Reading the interface of a minibinder on a spore cortex-lytic protein

The binder covers a strand-rich face of the target, a spore cortex-lytic protein from Eubacteriales, in a sequence that may be only one domain of it. Greasy side chains line the middle of this surface, and charged ones sit around them. Every structure and binding outcome here is computed by a model; nothing has been measured.

Target sequence: MDAFGTILTRVYTSRAQIPVSGATVAFTQRGAEGRHKLLAVRVTDGNGRTAPVQVSTPDDAASESPGTVEPFAVCDIWAESPGYELLVVENVQIFPNTETIQDLELIPLPEQTDALLPEHPVNIPPQSL
Starting binder sequence: SILERLKVLIEQMIELLEEQEDPALNEVIEQMEELLQVDDPKEFADRLEEILENLVKVFEIDSVDVFKYFLQLYRKIYIGMEKLRAELQ

Co-folded model of the target and the binder:
């Protein structure tokens, strides 16, 4: 019998923990043969938060025997926003009947090489703006 | 208009999904193509929300670069949908 937990994220940048609104957060699970399945995609609000995602987990009763059934679901979290490095946080544990809040700190991309690339883009597949 | 910009973004998403050559995406692609014919903003936003949910259920990650582009398009579409809904108040 499956149970459910929830997860949401708080996306920030810099020491001041400035919220990053409009960031895209994907929640994924590793499937068979190394394939990754997409569970949900959220876009952060003005406070840098995503709406909760409900995730199937093992039931509390199913985890009575230590070492036989893990008491949680596992997901990976991907956060993307223009001007920031892609962040991937792997193996986040989600417990039944519990809300998990995962903090995601985005690191700005370096502003280097702009002066070395005076030309601007040719068409970029699959598309430009 | 927001609606016209959303249709352009949806066309870009259709193109991305077609390039994956994944039969599991065919139903969502058809839904997006049908959506391009909708002119009522409320109907458009309602159907778009459902389509995005369906897309998430079937999308598989093969390439990090493709997935990043998918997330960028998804964000633009999602934000456009929110702006469209805000105009309806």
């Amino acid at each position: 019998m499956d149970a459910f937990g929830t997860i949401l994220t708080r996306v920030y940048t810099s020491r001041a923990q400035i919220p990053v609104s409009g960031a895209t957060v994907a929640f994924t699970q590793r499937g068979a043969e190394g394939r990754h399945k997409l569970l949900a995609v959220r876009v952060t609000d003005g406070n840098g938060r995503t709406a909760p995602v409900q995730v199937s987990t093992p039931d509390d009763a199913a985890s009575e025997s230590p070492g036989t059934v893990e008491p949680f679901a596992v997901c990976d979290i991907w956060a993307e926003s223009p001007g920031y490095e892609l962040l991937v946080v792997e193996n986040v544990q989600i417990f039944p009947n519990t809300e998990t809040i995962q903090d995601l700190e985005l690191i700005p991309l370096p502003e280097q090489t702009d002066a070395l690339l005076p030309e601007h883009p040719v068409n970029i597949p699959p598309q430009s703006l | 208009s927001i609606l016209e910009r959303l249709k352009v973004l949806i066309e870009q998403m259709i193109e991305l999904l077609e390039e994956q050559e994944d039969p599991a995406l065919n139903e969502v692609i058809e839904q997006m193509e049908e959506l391009l014919q909708v002119d009522d903003p409320k109907e458009f936003a309602d159907r778009l929300e459902e389509i995005l949910e369906n897309l998430v259920k079937v999308f598989e990650i093969d390439s990090v670069d493709v997935f990043k582009y998918f997330l960028q398009l998804y964000r633009k579409i999602y934000i456009g949908m929110e702006k469209l809904r805000a105009e309806l108040q």

On the target, L38, A40 and V41 form a hydrophobic strip, with A26, V43 and W78 close by. R35, H36 and K37 bring positive or polar character, and E80 brings negative charge. The starting binder, an 89-residue helical minibinder, meets this face mainly with helix 4. Its F67 and F70 reach L38, its L71 lies against T24, A26 and V41, and its Q72 and R75 engage E80. V56 in helix 3 and the loop residues F59 and I61 cover the neighboring ground, with I61 also pairing backbone to backbone with the target's H36. This design is the first baseline.

1. The first variant combines P41→D in helix 3 with K68→R in helix 4. The affinity conferred by P41→D/K68→R is predicted to exceed that of the baseline, so the pair is carried forward. Neither original residue holds a lasting contact with the target. D41 still has none, while R68 lightly touches the target's Y84 and L86. Arginine's longer side chain may help it reach them, but the binder's pose also shifts, and the two changes cannot be credited separately.

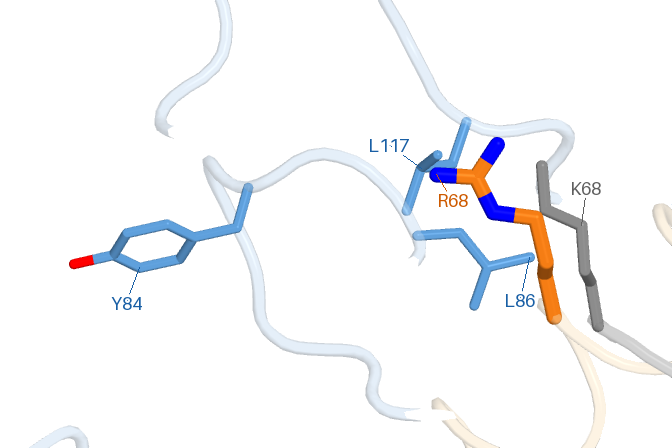
Close-up of K68→R near the target's Y84, L86 and L117, with the old side chain gray, the new one orange and the target's residues blue. In every panel, a dashed line is a polar contact in that particular model; some don't hold up in repeat predictions, and the text doesn't count them.

2. The next variant carries E19→H in helix 1 and L71→N in helix 4. Mutant E19→H/L71→N; target binding is predicted to be greatly diminished, and the baseline stands. Residue 19 has no lasting contact with the target before or after. L71 rests against the target's T24, A26 and V41, whereas N71 keeps only T24. Polar asparagine probably suits the greasy A26 and V41 poorly, though the pose also shifts and the two changes were made together.

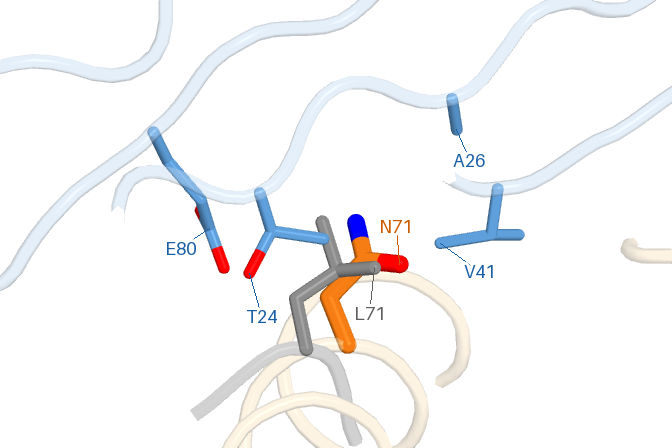
Close-up of L71→N with the target's T24, A26, V41 and E80.

3. Here the change is I61→V, in the loop before helix 4. Compared with the baseline, the I61→V variant is judged worse in predicted binding, and it is not kept. I61 touches the target's T28 and H36 and pairs with H36 through the backbone. V61 keeps the backbone bond but loses the side-chain contacts. Valine is one carbon shorter, which may be why it no longer fills this spot. The binder's L71 also loses V41 as the pose moves.

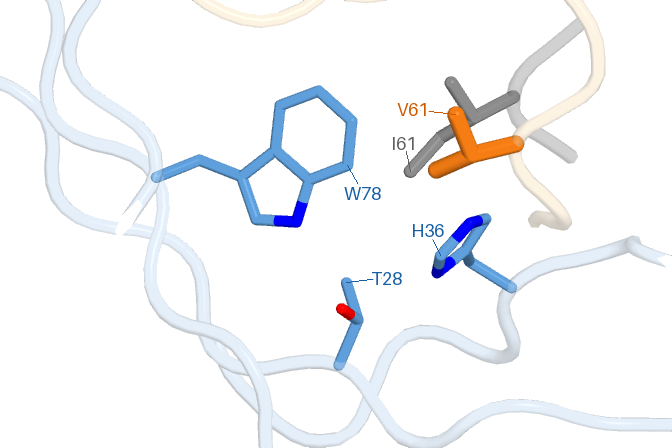
Close-up of I61→V with the target's T28, H36 and W78.

4. This variant returns to helix 4 with L71→F alone. Bottom line on L71→F: much poorer predicted binding, and the baseline is unchanged. Leucine and phenylalanine touch the same three target residues, T24, A26 and V41, so the contacts at this position do not explain the drop. The one recorded loss is next door, where the binder's I61 no longer meets T28. A plausible inference is that the larger aromatic ring crowds a site that leucine fits.

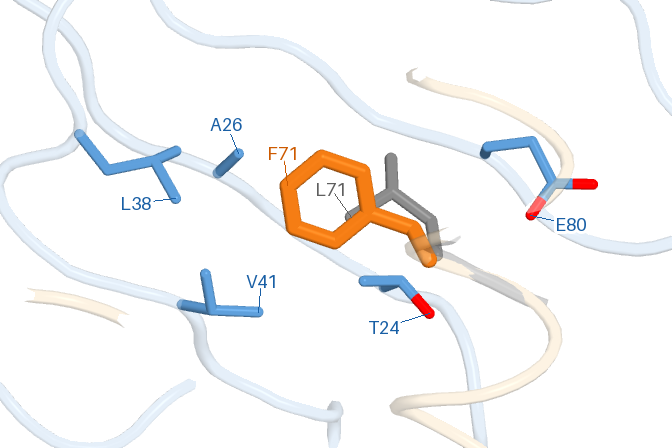
Close-up of L71→F with the target's T24, A26, L38, V41 and E80.

5. The change is F67→M, one aromatic residue of helix 4 replaced by a flexible, unbranched one. With F67→M, the binder appears, by prediction, to bind the target more tightly, and this variant becomes the baseline. F67 lies against the target's A26, L38 and W78; M67 keeps L38 and W78. The pose shifts, E60 of the binder gains R35, and I61 gives up its side-chain contacts with T28 and H36. The contact list does not account for the gain, although methionine does stay hydrophobic beside L38 and W78.

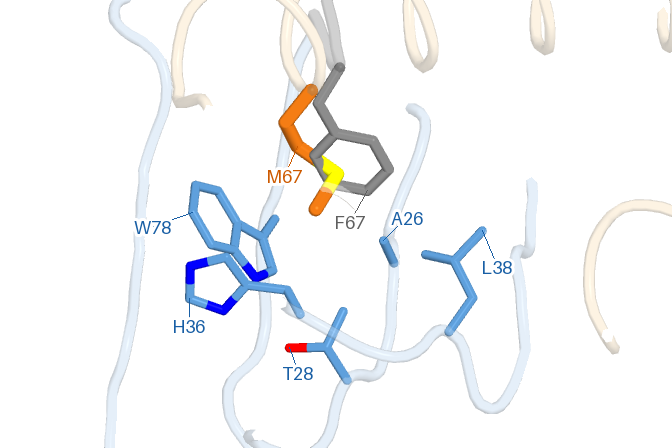
Close-up of F67→M with the target's A26, T28, H36, L38 and W78.

6. Y74→F removes a single hydroxyl from helix 4. The target bound by the Y74→F variant is predicted to associate about as readily as with the baseline, which is retained. Y74 sits against the target's V41 and V43, and F74 keeps V41 but not V43. Both side chains are aromatic, and that shared character probably matters more here than the hydroxyl.

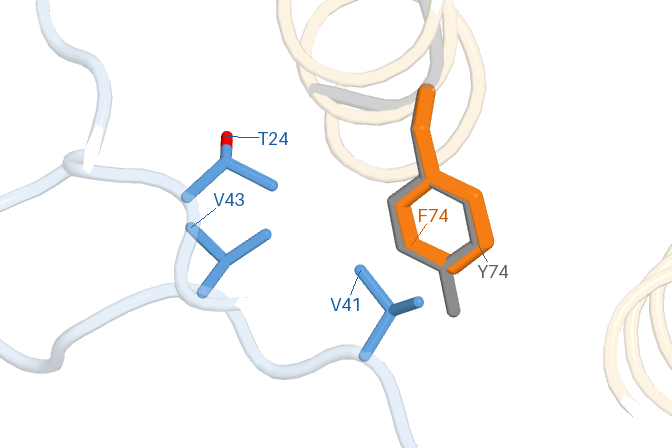
Close-up of Y74→F with the target's T24, V41 and V43.

7. F70→Y makes the reverse exchange four residues earlier, adding a hydroxyl. The affinity conferred by F70→Y is predicted to equal that of the baseline, roughly, so nothing is carried forward. Both rings lie against the target's L38 and V41. The binder's V56 loses A40, with no evident cost. The hydrophobic strip seems to accept a slightly more polar ring as long as the ring itself remains.

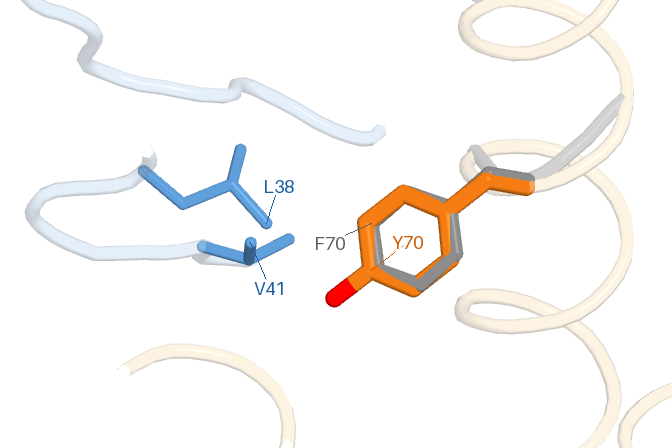
Close-up of F70→Y with the target's L38 and V41.

8. I61→M in the loop is now paired with L71→F in helix 4. Mutant I61→M/L71→F; target binding is predicted to be greatly diminished, and the baseline stays. M61 keeps the backbone bond to the target's H36 and adds L38. F71 gains W78 and L86 but loses the backbone hydrogen bond that L71 makes to T24. Other binder contacts disappear too: E60 with R35, R68 with L86, and Q72 with E80. The result agrees with the earlier test of phenylalanine at 71, but it cannot say what M61 does alone.

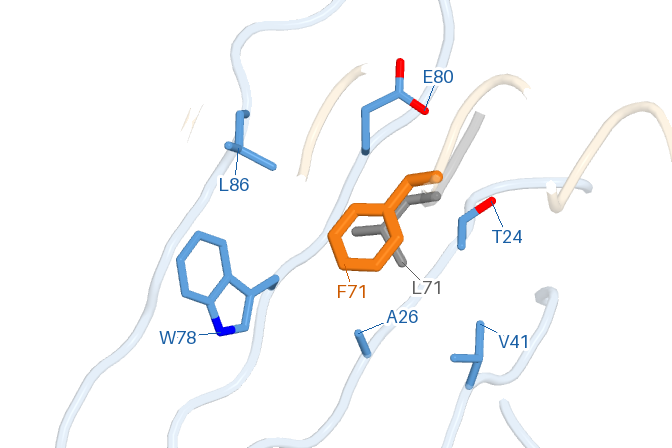
Close-up of L71→F, from the variant that also carries I61→M, with the target's T24, A26, V41, W78, E80 and L86.

9. I61→R puts a positive charge in the loop. Compared with the baseline, the I61→R variant is judged much worse in predicted binding, and it is dropped. The backbone bond to the target's H36 survives, so its loss is not the cause. What changes is the side chain, which now places its charge close to the target's R35. Repulsion between like charges is the likely reason.

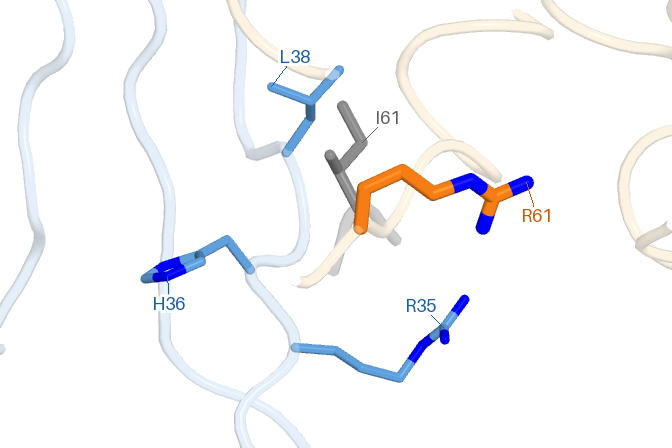
Close-up of I61→R with the target's R35, H36 and L38.

10. This variant joins V56→I in helix 3 to L71→S in helix 4. Bottom line on V56→I/L71→S: predicted binding is about unaffected, and the baseline remains. I56 keeps the target's L38 and exchanges A40 for V41. S71 loses A26 but retains E80, T24 and the backbone hydrogen bond to T24. The binder's R75 gains a hydrogen bond to T24, while R68 loses L86 and Q72 loses its packing against E80. Small serine may be tolerated because it does not crowd the site, but a gain from I56 could be hiding a cost at 71.

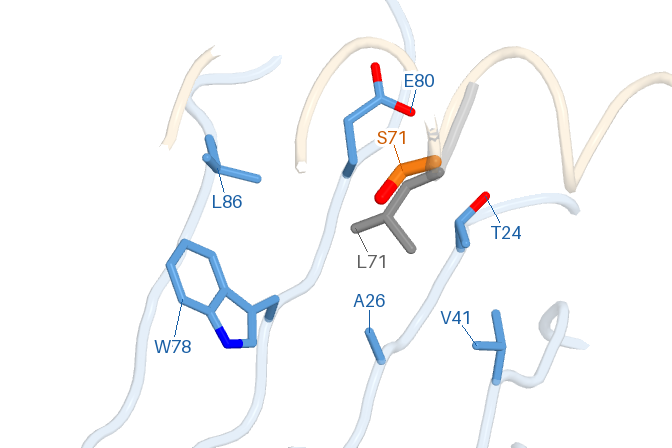
Close-up of L71→S with the target's T24, A26, V41, W78, E80 and L86.

11. I61→Y in the loop comes with R75→L in helix 4. With I61→Y/R75→L, the binder appears, by prediction, to bind the target far less tightly, so the baseline holds. Y61 loses the backbone bond to the target's H36 and only grazes G34, R35 and H36. R75 rests against P82, whereas L75 lies against E80, where an uncharged side chain cannot answer the acid's charge. The pose shifts as well, and the blame cannot be divided between the two changes.

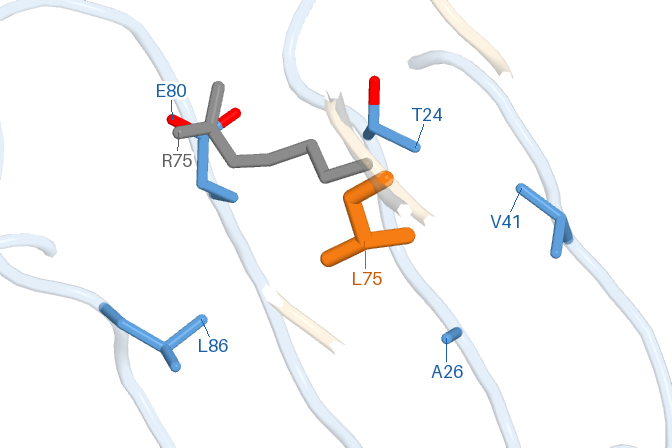
Close-up of R75→L, with the old binder laid onto the new pose, and the target's T24, A26, V41, E80 and L86.

12. F70→R replaces the ring at 70 with a long, charged side chain. The target bound by the F70→R variant is predicted to associate far less readily than with the baseline, which is kept. F70 covers the target's L38 and V41, but the model cannot place R70 with any certainty. A positive charge is probably a poor partner for those two hydrophobic residues.

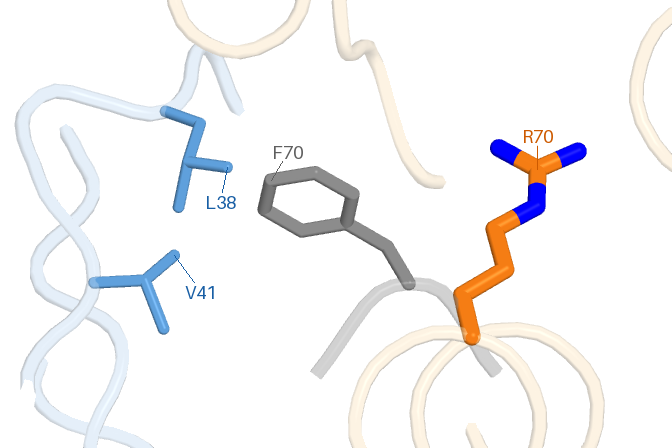
Close-up of F70→R with the target's L38 and V41.

13. V56→Y in helix 3 is combined with I61→Q in the loop. The affinity conferred by V56→Y/I61→Q is predicted to trail that of the baseline by a wide margin, and neither change is kept. Y56 trades the target's L38 for V41, keeps A40, and forms a hydrogen bond to the backbone of V41. Q61 preserves the backbone bond to H36. These contacts look respectable, so they do not explain the result; the pose shifts, and the changes are not separated.

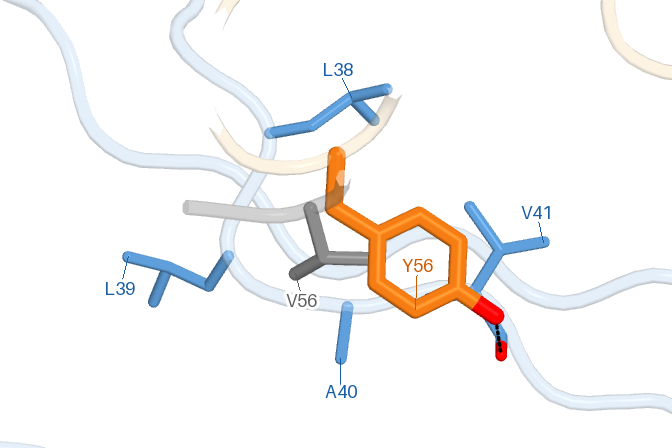
Close-up of V56→Y with the target's L38, L39, A40 and V41.

14. F70→H keeps a ring at 70 but makes it smaller and more polar. Mutant F70→H; target binding is predicted to be diminished, and the baseline stays. H70 only skims the target's L38 and V41, where F70 sits firmly. Y74 of the binder gains a hydrogen bond to the backbone of V41, which evidently does not compensate. The weaker hydrophobic cover is the likely reason.

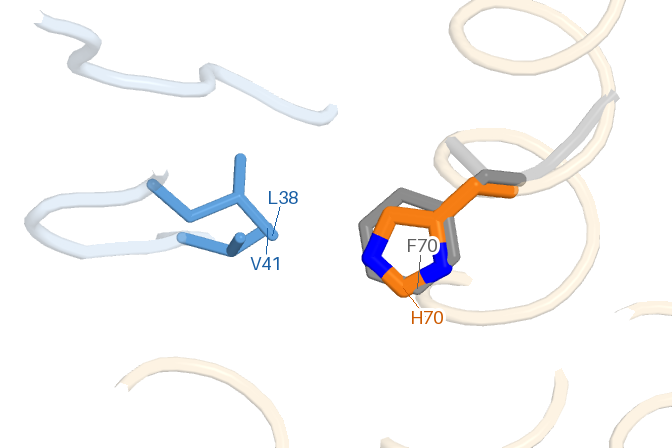
Close-up of F70→H with the target's L38 and V41.

15. F59→L in the loop is joined by M67→F in helix 4, which restores the starting residue at 67. Compared with the baseline, the F59→L/M67→F variant is judged much worse in predicted binding, and it is set aside. L59 still meets the target's L38 and adds a backbone-to-backbone bond there. F67 touches A26 and T28 as well as L38 and W78. More contacts thus accompany a worse prediction, and the list does not say why. The outcome is consistent with the earlier preference for methionine, but F59→L may share the blame.

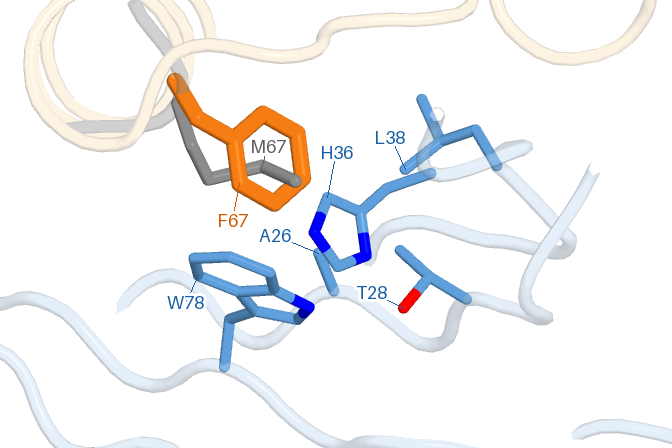
Close-up of M67→F with the target's A26, T28, H36, L38 and W78.

16. M67→S and Q72→R both fall in helix 4. Bottom line on M67→S/Q72→R: much poorer predicted binding, and the baseline does not change. S67 keeps the target's W78 but loses L38. R72 exchanges a hydrogen bond with E80 for salt bridges to E80 and D114. Those new charge pairs do not rescue the variant. Small, polar serine probably gives too little hydrophobic cover, though the pose shifts and the effect of R72 alone is unknown.

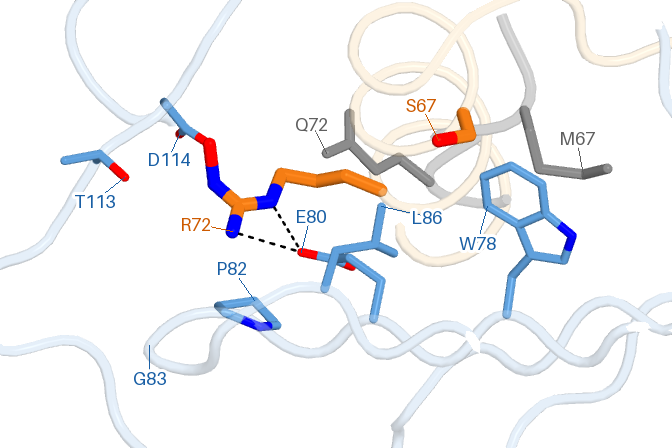
Close-up of M67→S and Q72→R with the target's W78, E80, P82, G83, L86, T113 and D114.

The best design is therefore the variant with F67→M added to P41→D/K68→R. Its predicted binding is far better than that of the starting binder, and the model is confident in its interface.

Final binder sequence: SILERLKVLIEQMIELLEEQEDPALNEVIEQMEELLQVDDDKEFADRLEEILENLVKVFEIDSVDVMRYFLQLYRKIYIGMEKLRAELQ

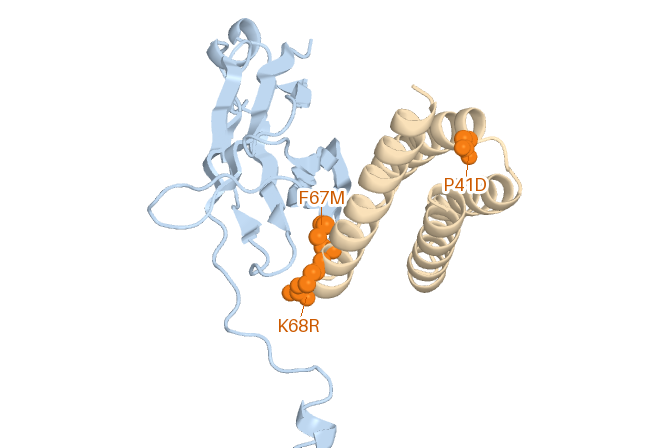
The whole final complex, with the target pale blue, the binder pale orange, and the side chains that differ from the start shown as orange spheres.

What this target wants, as far as the predictions go, is a hydrophobic center with suitable charges around it. Binder position 70 should carry a largely hydrophobic aromatic ring over the target's L38 and V41: phenylalanine and tyrosine are predicted to be equivalent, histidine is worse, and arginine much worse. Position 74 likewise accepts either tyrosine or phenylalanine beside V41. At 67, methionine is favored over phenylalanine against L38 and W78; serine fared badly, but only alongside another change.

Position 71 favors leucine and disfavors phenylalanine. Serine appeared tolerable together with I56, while asparagine failed together with H19, so polarity alone does not settle the matter. At 61, isoleucine is the best residue tried. Valine is predicted to be worse and arginine much worse, even though both keep the backbone bond to H36; methionine, tyrosine and glutamine were tried only in combinations.

Around the center, the final model pairs the binder's E60 with the target's R35 and its Q72 with E80. The predictions favor keeping positive charge away from R35 and off the hydrophobic strip, and they caution against counting contacts, since some variants that gained them were still predicted to bind worse.